Designing a minibinder against a Taphrinomycotina cofilin/tropomyosin family protein

The target is a cofilin/tropomyosin family protein from Taphrinomycotina, or possibly one domain of it.

Target sequence: MASESRLFSLSHDTEQLIRKFRLGGAKLGNAYISFSINKQTHAIAASAGIEQIESVDDLVDDLPDNTPRYVLLTYALQYKNDSGRKADKLALIYWIPRTASTEMATLYASAKVWFQEKCDVAKVLEIREADDLTEEFLEERLR

Starting binder sequence: QSSSSSSAAAAAAAEEEEEEIDEIIYKLIELLAKLAEKNPKYSKVLLSLIEILYKIYQEFREEKQ

The two are predicted to dock like this:
């Protein structure tokens, strides 16, 4: 059952953007959407549309230093034992930097389960330091 | 001898304790969220608990206003 939380909301356009991202699959390649929560309204919205990336560093460069974000990510894994085979993996990056205020950290922690259900994504990856978000990390955790 | 300085010290201690309560509530919400990730069949109940804790957090913050 989808969550019917009155605390948090998604606009129709945001829901459609998430659906488009999930259904895009291999066509997207390595891509992400970054989301933030409005502190007053508790609405979750995308900062921009679907962003293509050439490397994980492009995503890391977009993460704010002191504020959390949710990042919906499609990442192409290459399986080593079957040379050339790729699998596109969908994950939610839970960016919660150690320098975030307790208020913002609490806000994002409170919405995380609800938002994961709205995204219909099984894998959530918690990142507290920018240096931890690497291609090696993704290769290990998304398998 | 006035108890005013005692009242000021009590106000400062209460303010510092509220910051600790905020951190405790945050940690509880984080733990419940992690539990929900590991136990999807209980996620609806755990989400309800998280929302209750967030409402409690909001009540504490509104009392500061």
């Amino acid at each position: 059952m989808a969550s019917e939380s009155r605390l948090f909301s998604l606009s129709h356009d945001t829901e459609q953007l998430i659906r488009k991202f999930r259904l895009g699959g291999a066509k997207l390649g390595n891509a992400y959407i970054s989301f933030s929560i409005n502190k007053q309204t508790h609405a979750i919205a995308a900062s921009a549309g679907i962003e293509q990336i050439e490397s994980v560093d492009d995503l890391v460069d977009d993460l704010p230093d002191n504020t959390p974000r949710y990042v919906l990510l499609t990442y192409a894994l290459q399986y080593k034992n079957d040379s050339g085979r790729k699998a596109d993996k969908l994950a939610l990056i839970y960016w919660i930097p150690r320098t975030a205020s307790t208020e913002m950290a609490t806000l994002y922690a409170s919405a995380k389960v609800w938002f994961q259900e709205k995204c219909d994504v099984a894998k959530v990856l918690e990142i507290r330091e920018a240096d931890d978000l690497t291609e090696e990390f993704l290769e290990e955790r998304l398998r | 001898q006035s108890s005013s300085s005692s009242s000021a010290a009590a106000a400062a201690a209460a303010e510092e304790e509220e910051e600790e309560i905020d951190e405790i509530i945050y940690k509880l919400i984080e733990l419940l969220a992690k539990l929900a990730e590991k136990n999807p069949k209980y996620s609806k109940v755990l989400l309800s608990l998280i929302e209750i804790l967030y409402k409690i957090y909001q009540e504490f913050r509104e009392e500061k206003q």

All structures and binding effects here come from computer modelling, and none has been measured.

Round 1 makes I50M and Q58N in helix 3 of the starting binder, which serves as the parent until a variant improves on it. The predicted effect is strongly negative. In the parent, I50 rests against target S110 and Q58 grazes target H42. The variant cannot be placed reliably, so its contacts offer no explanation, and it is dropped.

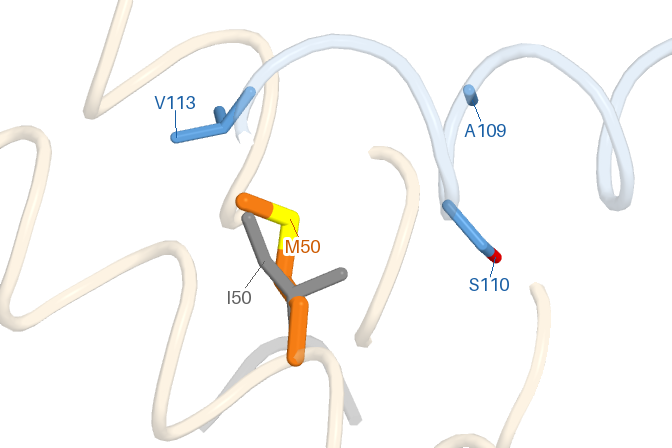
I50M near target A109, S110 and V113, with the variant laid onto the parent's pose, the old side chain in gray, the new one in orange and target residues in blue. These views use one predicted model apiece and draw its polar contacts as dashes; a bond that most other predictions lack is treated as absent in the text.

Round 2 combines S43R, Y54F and K55R, and is predicted to boost binding. R43 replaces serine's hydrogen bond to target E117 with a longer reach across V113 and E117. F54 keeps tyrosine's contacts with target L7, H42, T106, L107 and S110, suggesting that this partly hydrophobic patch has no need of the hydroxyl. R55 lies against target L7 as lysine did. The credit cannot be divided, and all three changes enter the parent.

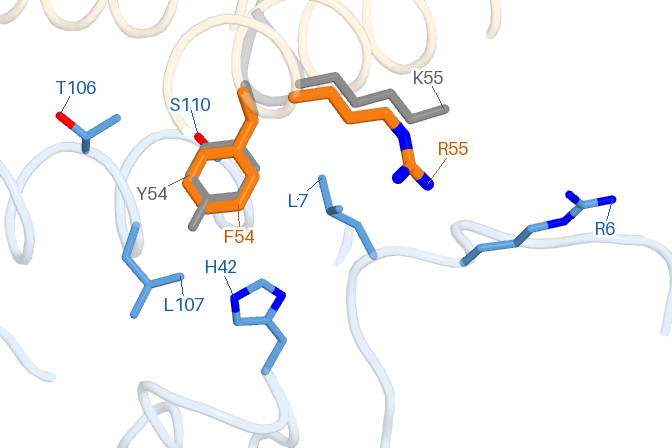
Y54F and K55R with target R6, L7, H42, T106, L107 and S110.

Round 3 tries R43L and F54H, which are predicted to diminish binding sharply. Leucine only skims target V113 and E117. H54 gains a hydrogen bond to target S110 but loses H42 and T106, and binder R55 comes away from target L7. The new bond apparently does not make up for the thinner packing, and the parent stays.

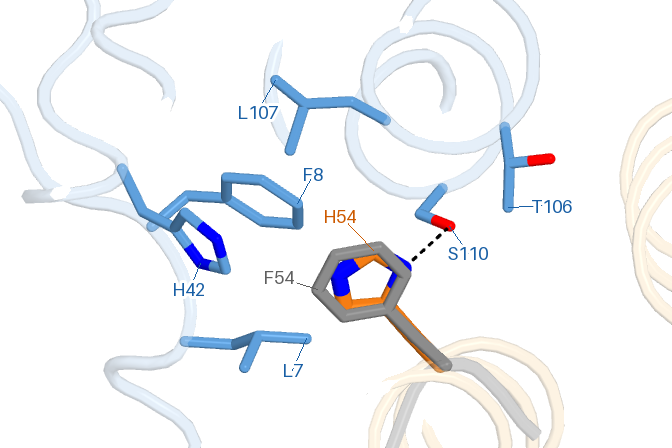
F54H among target L7, F8, H42, T106, L107 and S110.

Round 4 pairs I50K with E51F. The predicted effect is negative and large. K50 trades isoleucine's packing for a hydrogen bond to the backbone of target S110, while F51 touches target L7 as glutamate did. Binder A36 and R43 both lose target V113, and R43 also loses E117. A charge at position 50 may unsettle this end of the interface. Neither change is kept.

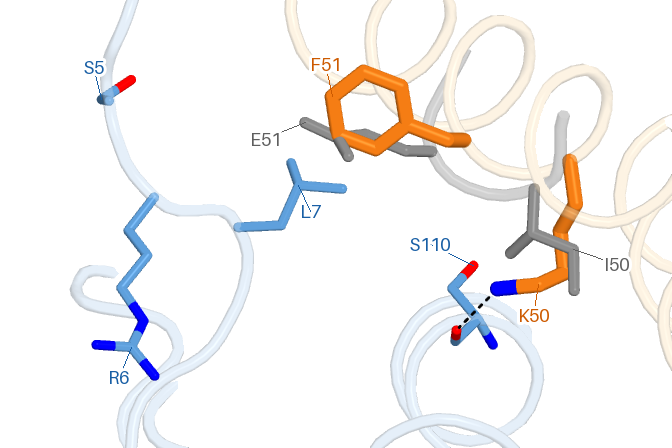
E51F and I50K beside target S5, R6, L7 and S110.

In round 5, Y26R, R43M and R55V are predicted to diminish binding greatly. Y26, in binder helix 2, covers target A105, T106 and A109 and hydrogen bonds to R128. Arginine retains only A105 and T106, and its charge is a poor match for R128. M43 keeps target V113 but not E117, and V55 hardly reaches target L7. Every site gives something up, so the blame is unclear. The variant is discarded.

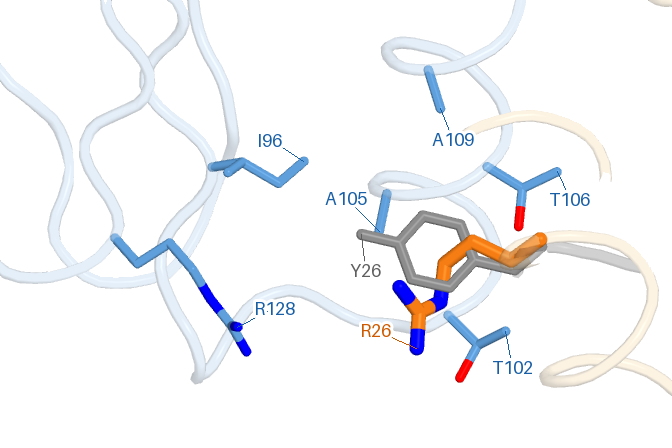
Y26R with target I96, T102, A105, T106, A109 and R128.

Round 6 brings in A33E and I50V, with a strongly negative predicted effect. Where alanine made only glancing contact, E33 presses against target A109 and V113 and hydrogen bonds to the V113 backbone. The smaller V50 still meets target S110. These contacts do not account for the drop, though an acid among nonpolar residues may be costly. The parent is unchanged.

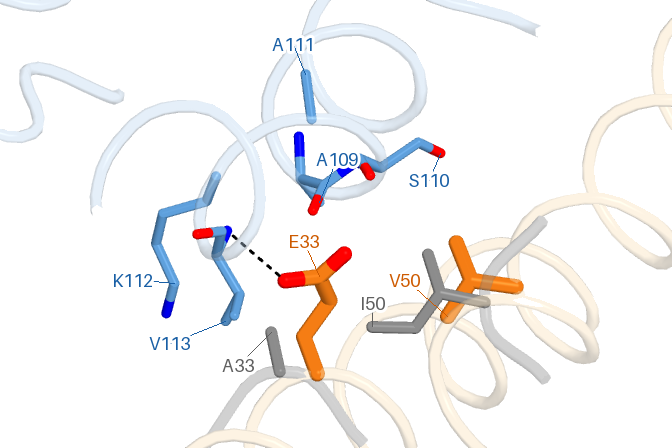
A33E and I50V along target A109, S110, A111, K112 and V113.

Round 7 substitutes I29Q and E30Q in helix 2, and is predicted to diminish binding severely. The parent's I29 sits against target A109 and S110. Its E30 touches target A109, hydrogen bonds to Y94 and forms a salt bridge with R128, despite the nearby acid E126. The variant has no dependable pose and is dropped, plausibly because it removes both a hydrophobic side chain and a useful charge.

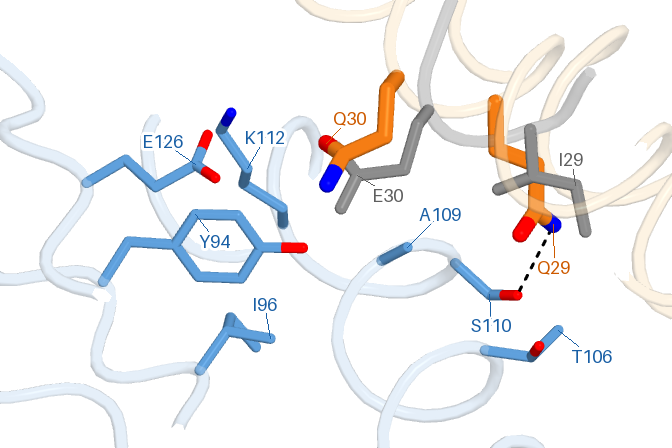
E30Q and I29Q near target Y94, I96, T106, A109, S110, K112 and E126.

Round 8 tests Y57F with R61S, and the predicted effect is neutral. Tyrosine touches target T106, whereas F57 spreads over T102 and E103 as well. S61 gives up arginine's packing and salt bridge with target E103. Either both effects are small or they cancel, and the parent stands.

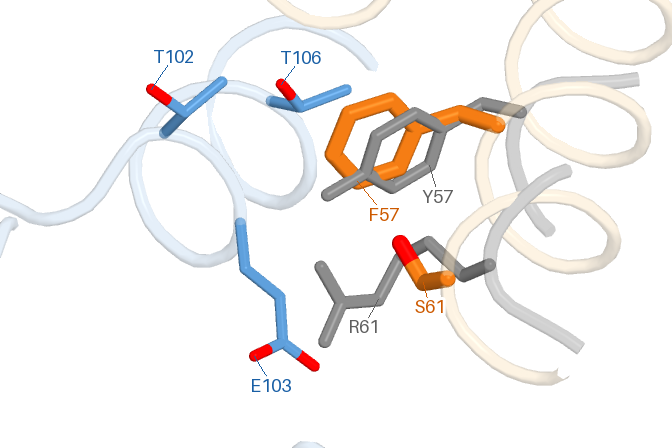
Y57F and R61S facing target T102, E103 and T106.

Round 9 makes E23L, E51L and F54H, leaving predicted binding about level. Position 23 only brushes target T102 with either side chain. L51 adds target F8 to the contact with L7. H54 now hydrogen bonds to target H42 and S110 while staying against L7, T106, L107 and S110. Histidine can thus be tolerated here, so its polarity alone is unlikely to explain round 3. The changes are not adopted.

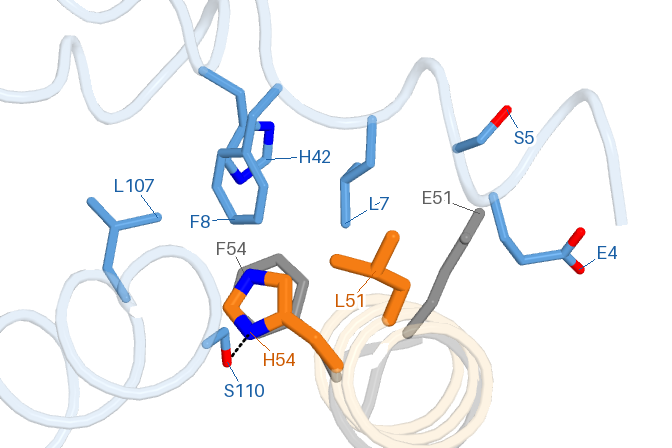
F54H and E51L with target E4, S5, L7, F8, H42, L107 and S110.

Round 10 introduces I50H, Q58S and R61G, all in helix 3. The predicted effect is heavily negative, and the model finds no convincing placement. The changes replace the isoleucine against target S110, shorten a residue near target L7 and H42, and remove the salt bridge to target E103. Round 8 tolerated losing that bridge, so suspicion falls on the other changes or on glycine loosening the helix. The parent remains.

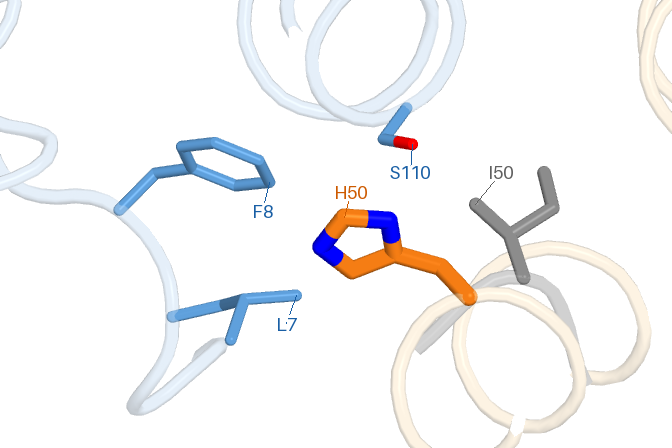
I50H near target L7, F8 and S110, with the variant laid onto the parent's pose.

For round 11, E37W and L47V make little predicted difference. W37 exchanges a salt bridge with target K112 for packing against Q116 and A122. The shorter V47 holds target V113 but no longer reaches W114. New surface at one site may offset lost contacts, and neither change is carried forward.

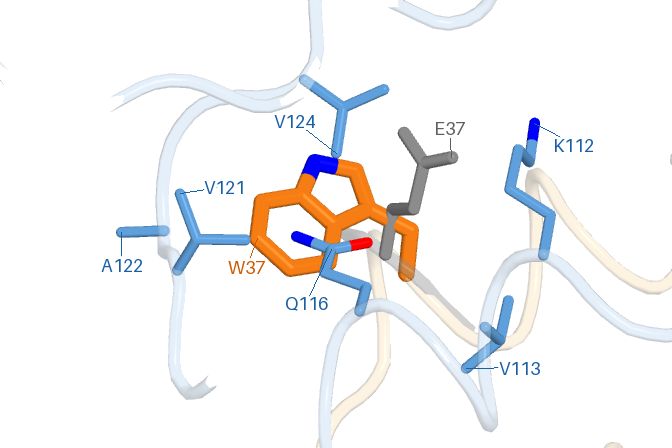
E37W with target K112, V113, Q116, V121, A122 and V124.

Round 12 combines Y26R and F54M, and is predicted to diminish binding substantially. R26 keeps target T106 but loses A105 and A109, and sets a positive charge next to R128, where tyrosine made a hydrogen bond. M54 preserves phenylalanine's contacts apart from target H42. Repulsion and the loss of aromatic packing are both plausible causes. The variant is set aside.

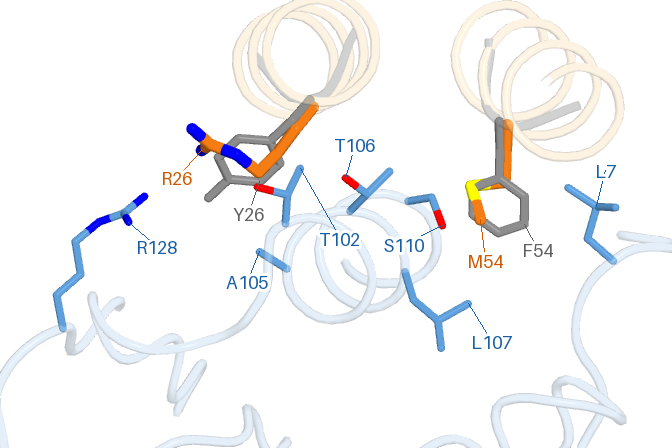
F54M and Y26R with target L7, T102, A105, T106, L107, S110 and R128.

Round 13 makes A8S and Y57F, with essentially no predicted effect. Binder position 8, in helix 1, has no lasting contact with the target either way. F57 again extends from target T106 to T102 and E103, so that wider contact seems to be worth little by itself. The parent is retained.

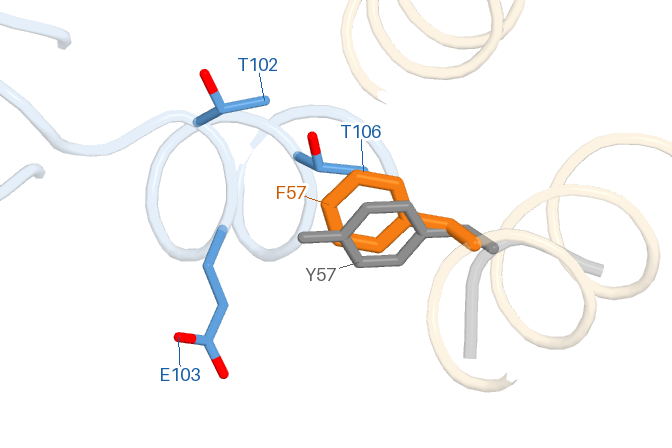
Y57F beside target T102, E103 and T106.

With Y26A and Y57R in round 14, the predicted effect is very negative. Alanine removes the ring that covers target A105, T106 and A109, along with its hydrogen bond to R128, while arginine replaces the ring against target T106. No trustworthy pose emerges, so the two losses cannot be told apart. Both changes are dropped.

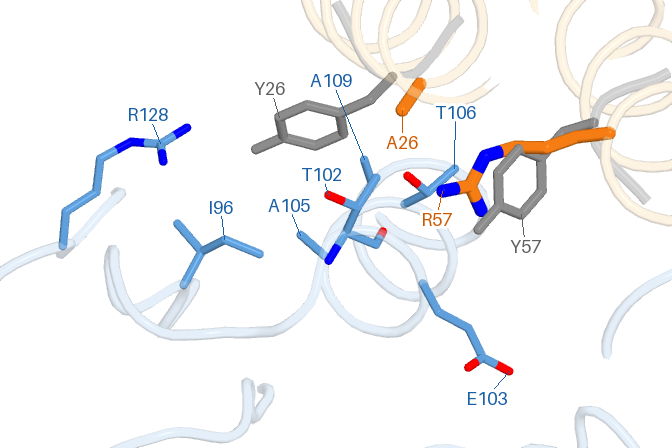
Y26A and Y57R with target I96, T102, E103, A105, T106, A109 and R128.

Round 15 joins L47K to Y57F, and the predicted effect is positive. Lysine's carbon chain keeps leucine's contacts with target V113 and W114, and its charged tip adds a salt bridge to E117. F57 spans target T102, E103 and T106 as it did in two neutral rounds, which points to L47K as the likely source of the gain. This variant becomes the parent.

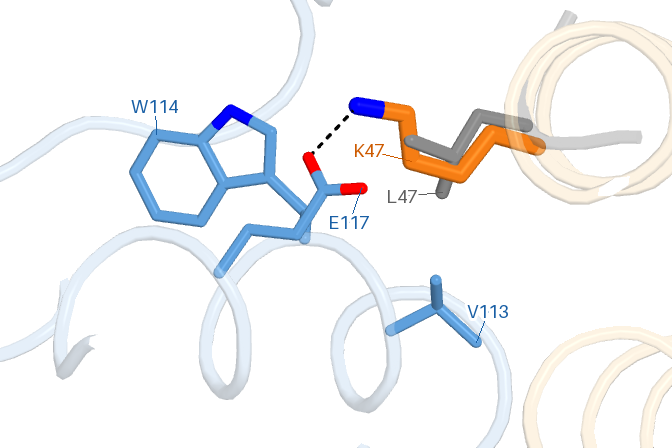
L47K with target V113, W114 and E117.

Round 16 tries A33Y and I50N, which are predicted to diminish binding markedly. The variant has no reliable docked structure. Tyrosine may be too bulky where alanine just reaches target A109, K112 and V113, and asparagine may be a poor substitute for isoleucine against target S110. Neither is kept.

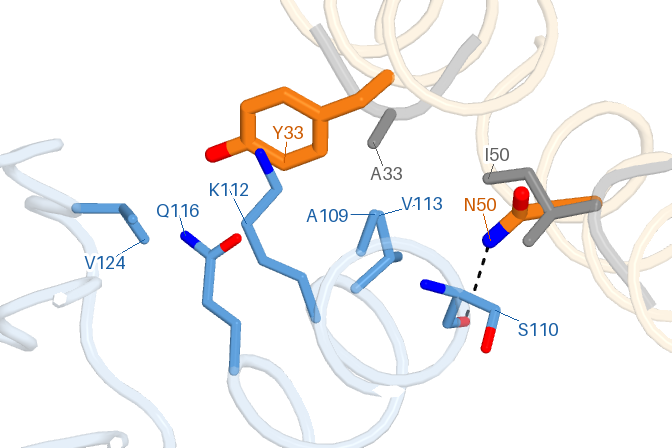
A33Y and I50N near target A109, S110, K112, V113, Q116 and V124.

In round 17, the binder changes S5I and E51A leave predicted binding much the same. Position 5 stays clear of the target. E51 lies against target S5 and L7, whereas alanine only grazes target E4 and L7, and binder K34 picks up a salt bridge to target E126. The glutamate appears dispensable, unless that bridge masks its loss. The parent carries on.

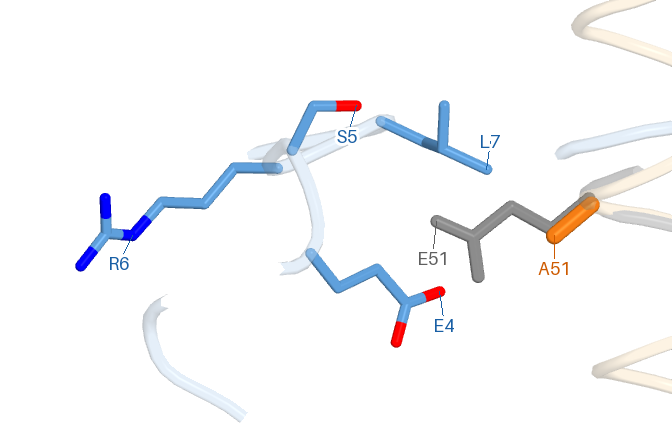
E51A with target E4, S5, R6 and L7.

Round 18 makes I29V and E30V, for a large negative predicted effect. V29 keeps target A109 and S110 and adds T106. V30 scarcely reaches target A109, and loses glutamate's hydrogen bond to Y94 and its salt bridges to K112 and R128. Binder F54 also loses a contact it has in this parent with target F8. The missing polar network is the likelier cause, and the variant is discarded.

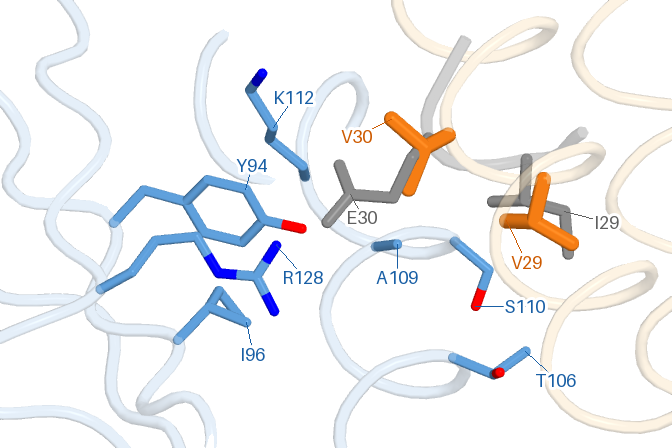
I29V and E30V with target Y94, I96, T106, A109, S110, K112 and R128.

Round 19 pairs A33N with Q58L and is predicted to boost binding. N33 turns alanine's faint contacts into a hydrogen bond to the backbone of target A109 and packing against K112. L58 replaces a hydrogen bond to target H42 with nonpolar contact against the same residue. The gain could come from either change, and it survives binder I29 losing target S110 and binder A36 losing target V113. Both changes are kept.

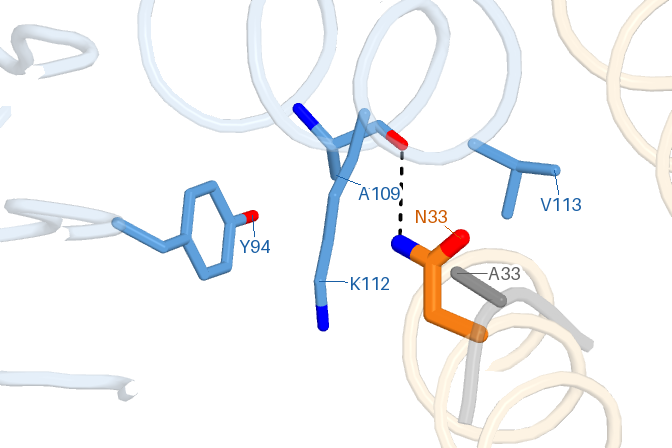
A33N with target Y94, A109, K112 and V113.

The round 19 variant is the best design overall, with a confidently modelled interface and much better predicted binding than the start. It carries A33N, S43R, L47K, Y54F, K55R, Y57F and Q58L.

Final binder sequence: QSSSSSSAAAAAAAEEEEEEIDEIIYKLIELLNKLAEKNPKYRKVLKSLIEILFRIFLEFREEKQ

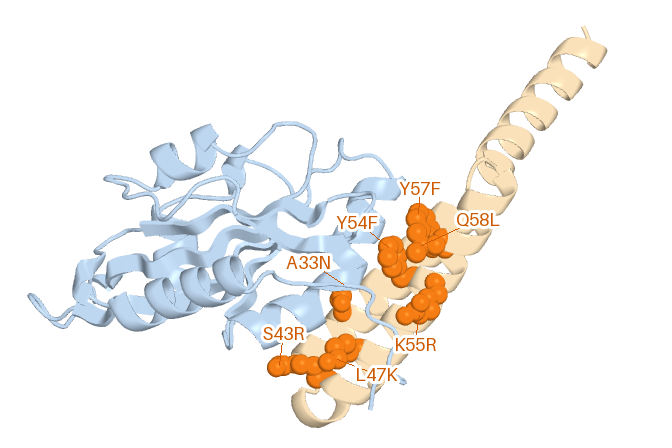
The whole final complex, with the target in pale blue, the binder in pale orange and side chains that differ from the start as orange spheres.

The predictions favor a binder whose helices 2 and 3 cover the target's helical stretch from T102 to E117, with hydrophobic side chains in the middle and complementary charges around them. In helix 2 they favor tyrosine at 26, over target A105, T106 and A109, and isoleucine at 29 beside a glutamate at 30 that engages target Y94 and R128. In helix 3 they favor isoleucine at 50 against target S110, and a ring at 54, phenylalanine in the best design, in the patch around target L7, H42 and L107. Long basic side chains suit 43 and 47, especially a lysine at 47 that crosses target V113 and W114 to reach E117.

The best design also has a small hydrogen-bonding residue at 33, an aromatic ring at 57 and leucine at 58, while positions 23, 37, 51 and 61 appear more forgiving. The predictions argue against replacing I50, removing the acid at 30, or exchanging Y26 for alanine or for an arginine that faces target R128. Each of these was tried only alongside other changes, so the warnings rest on recurring patterns.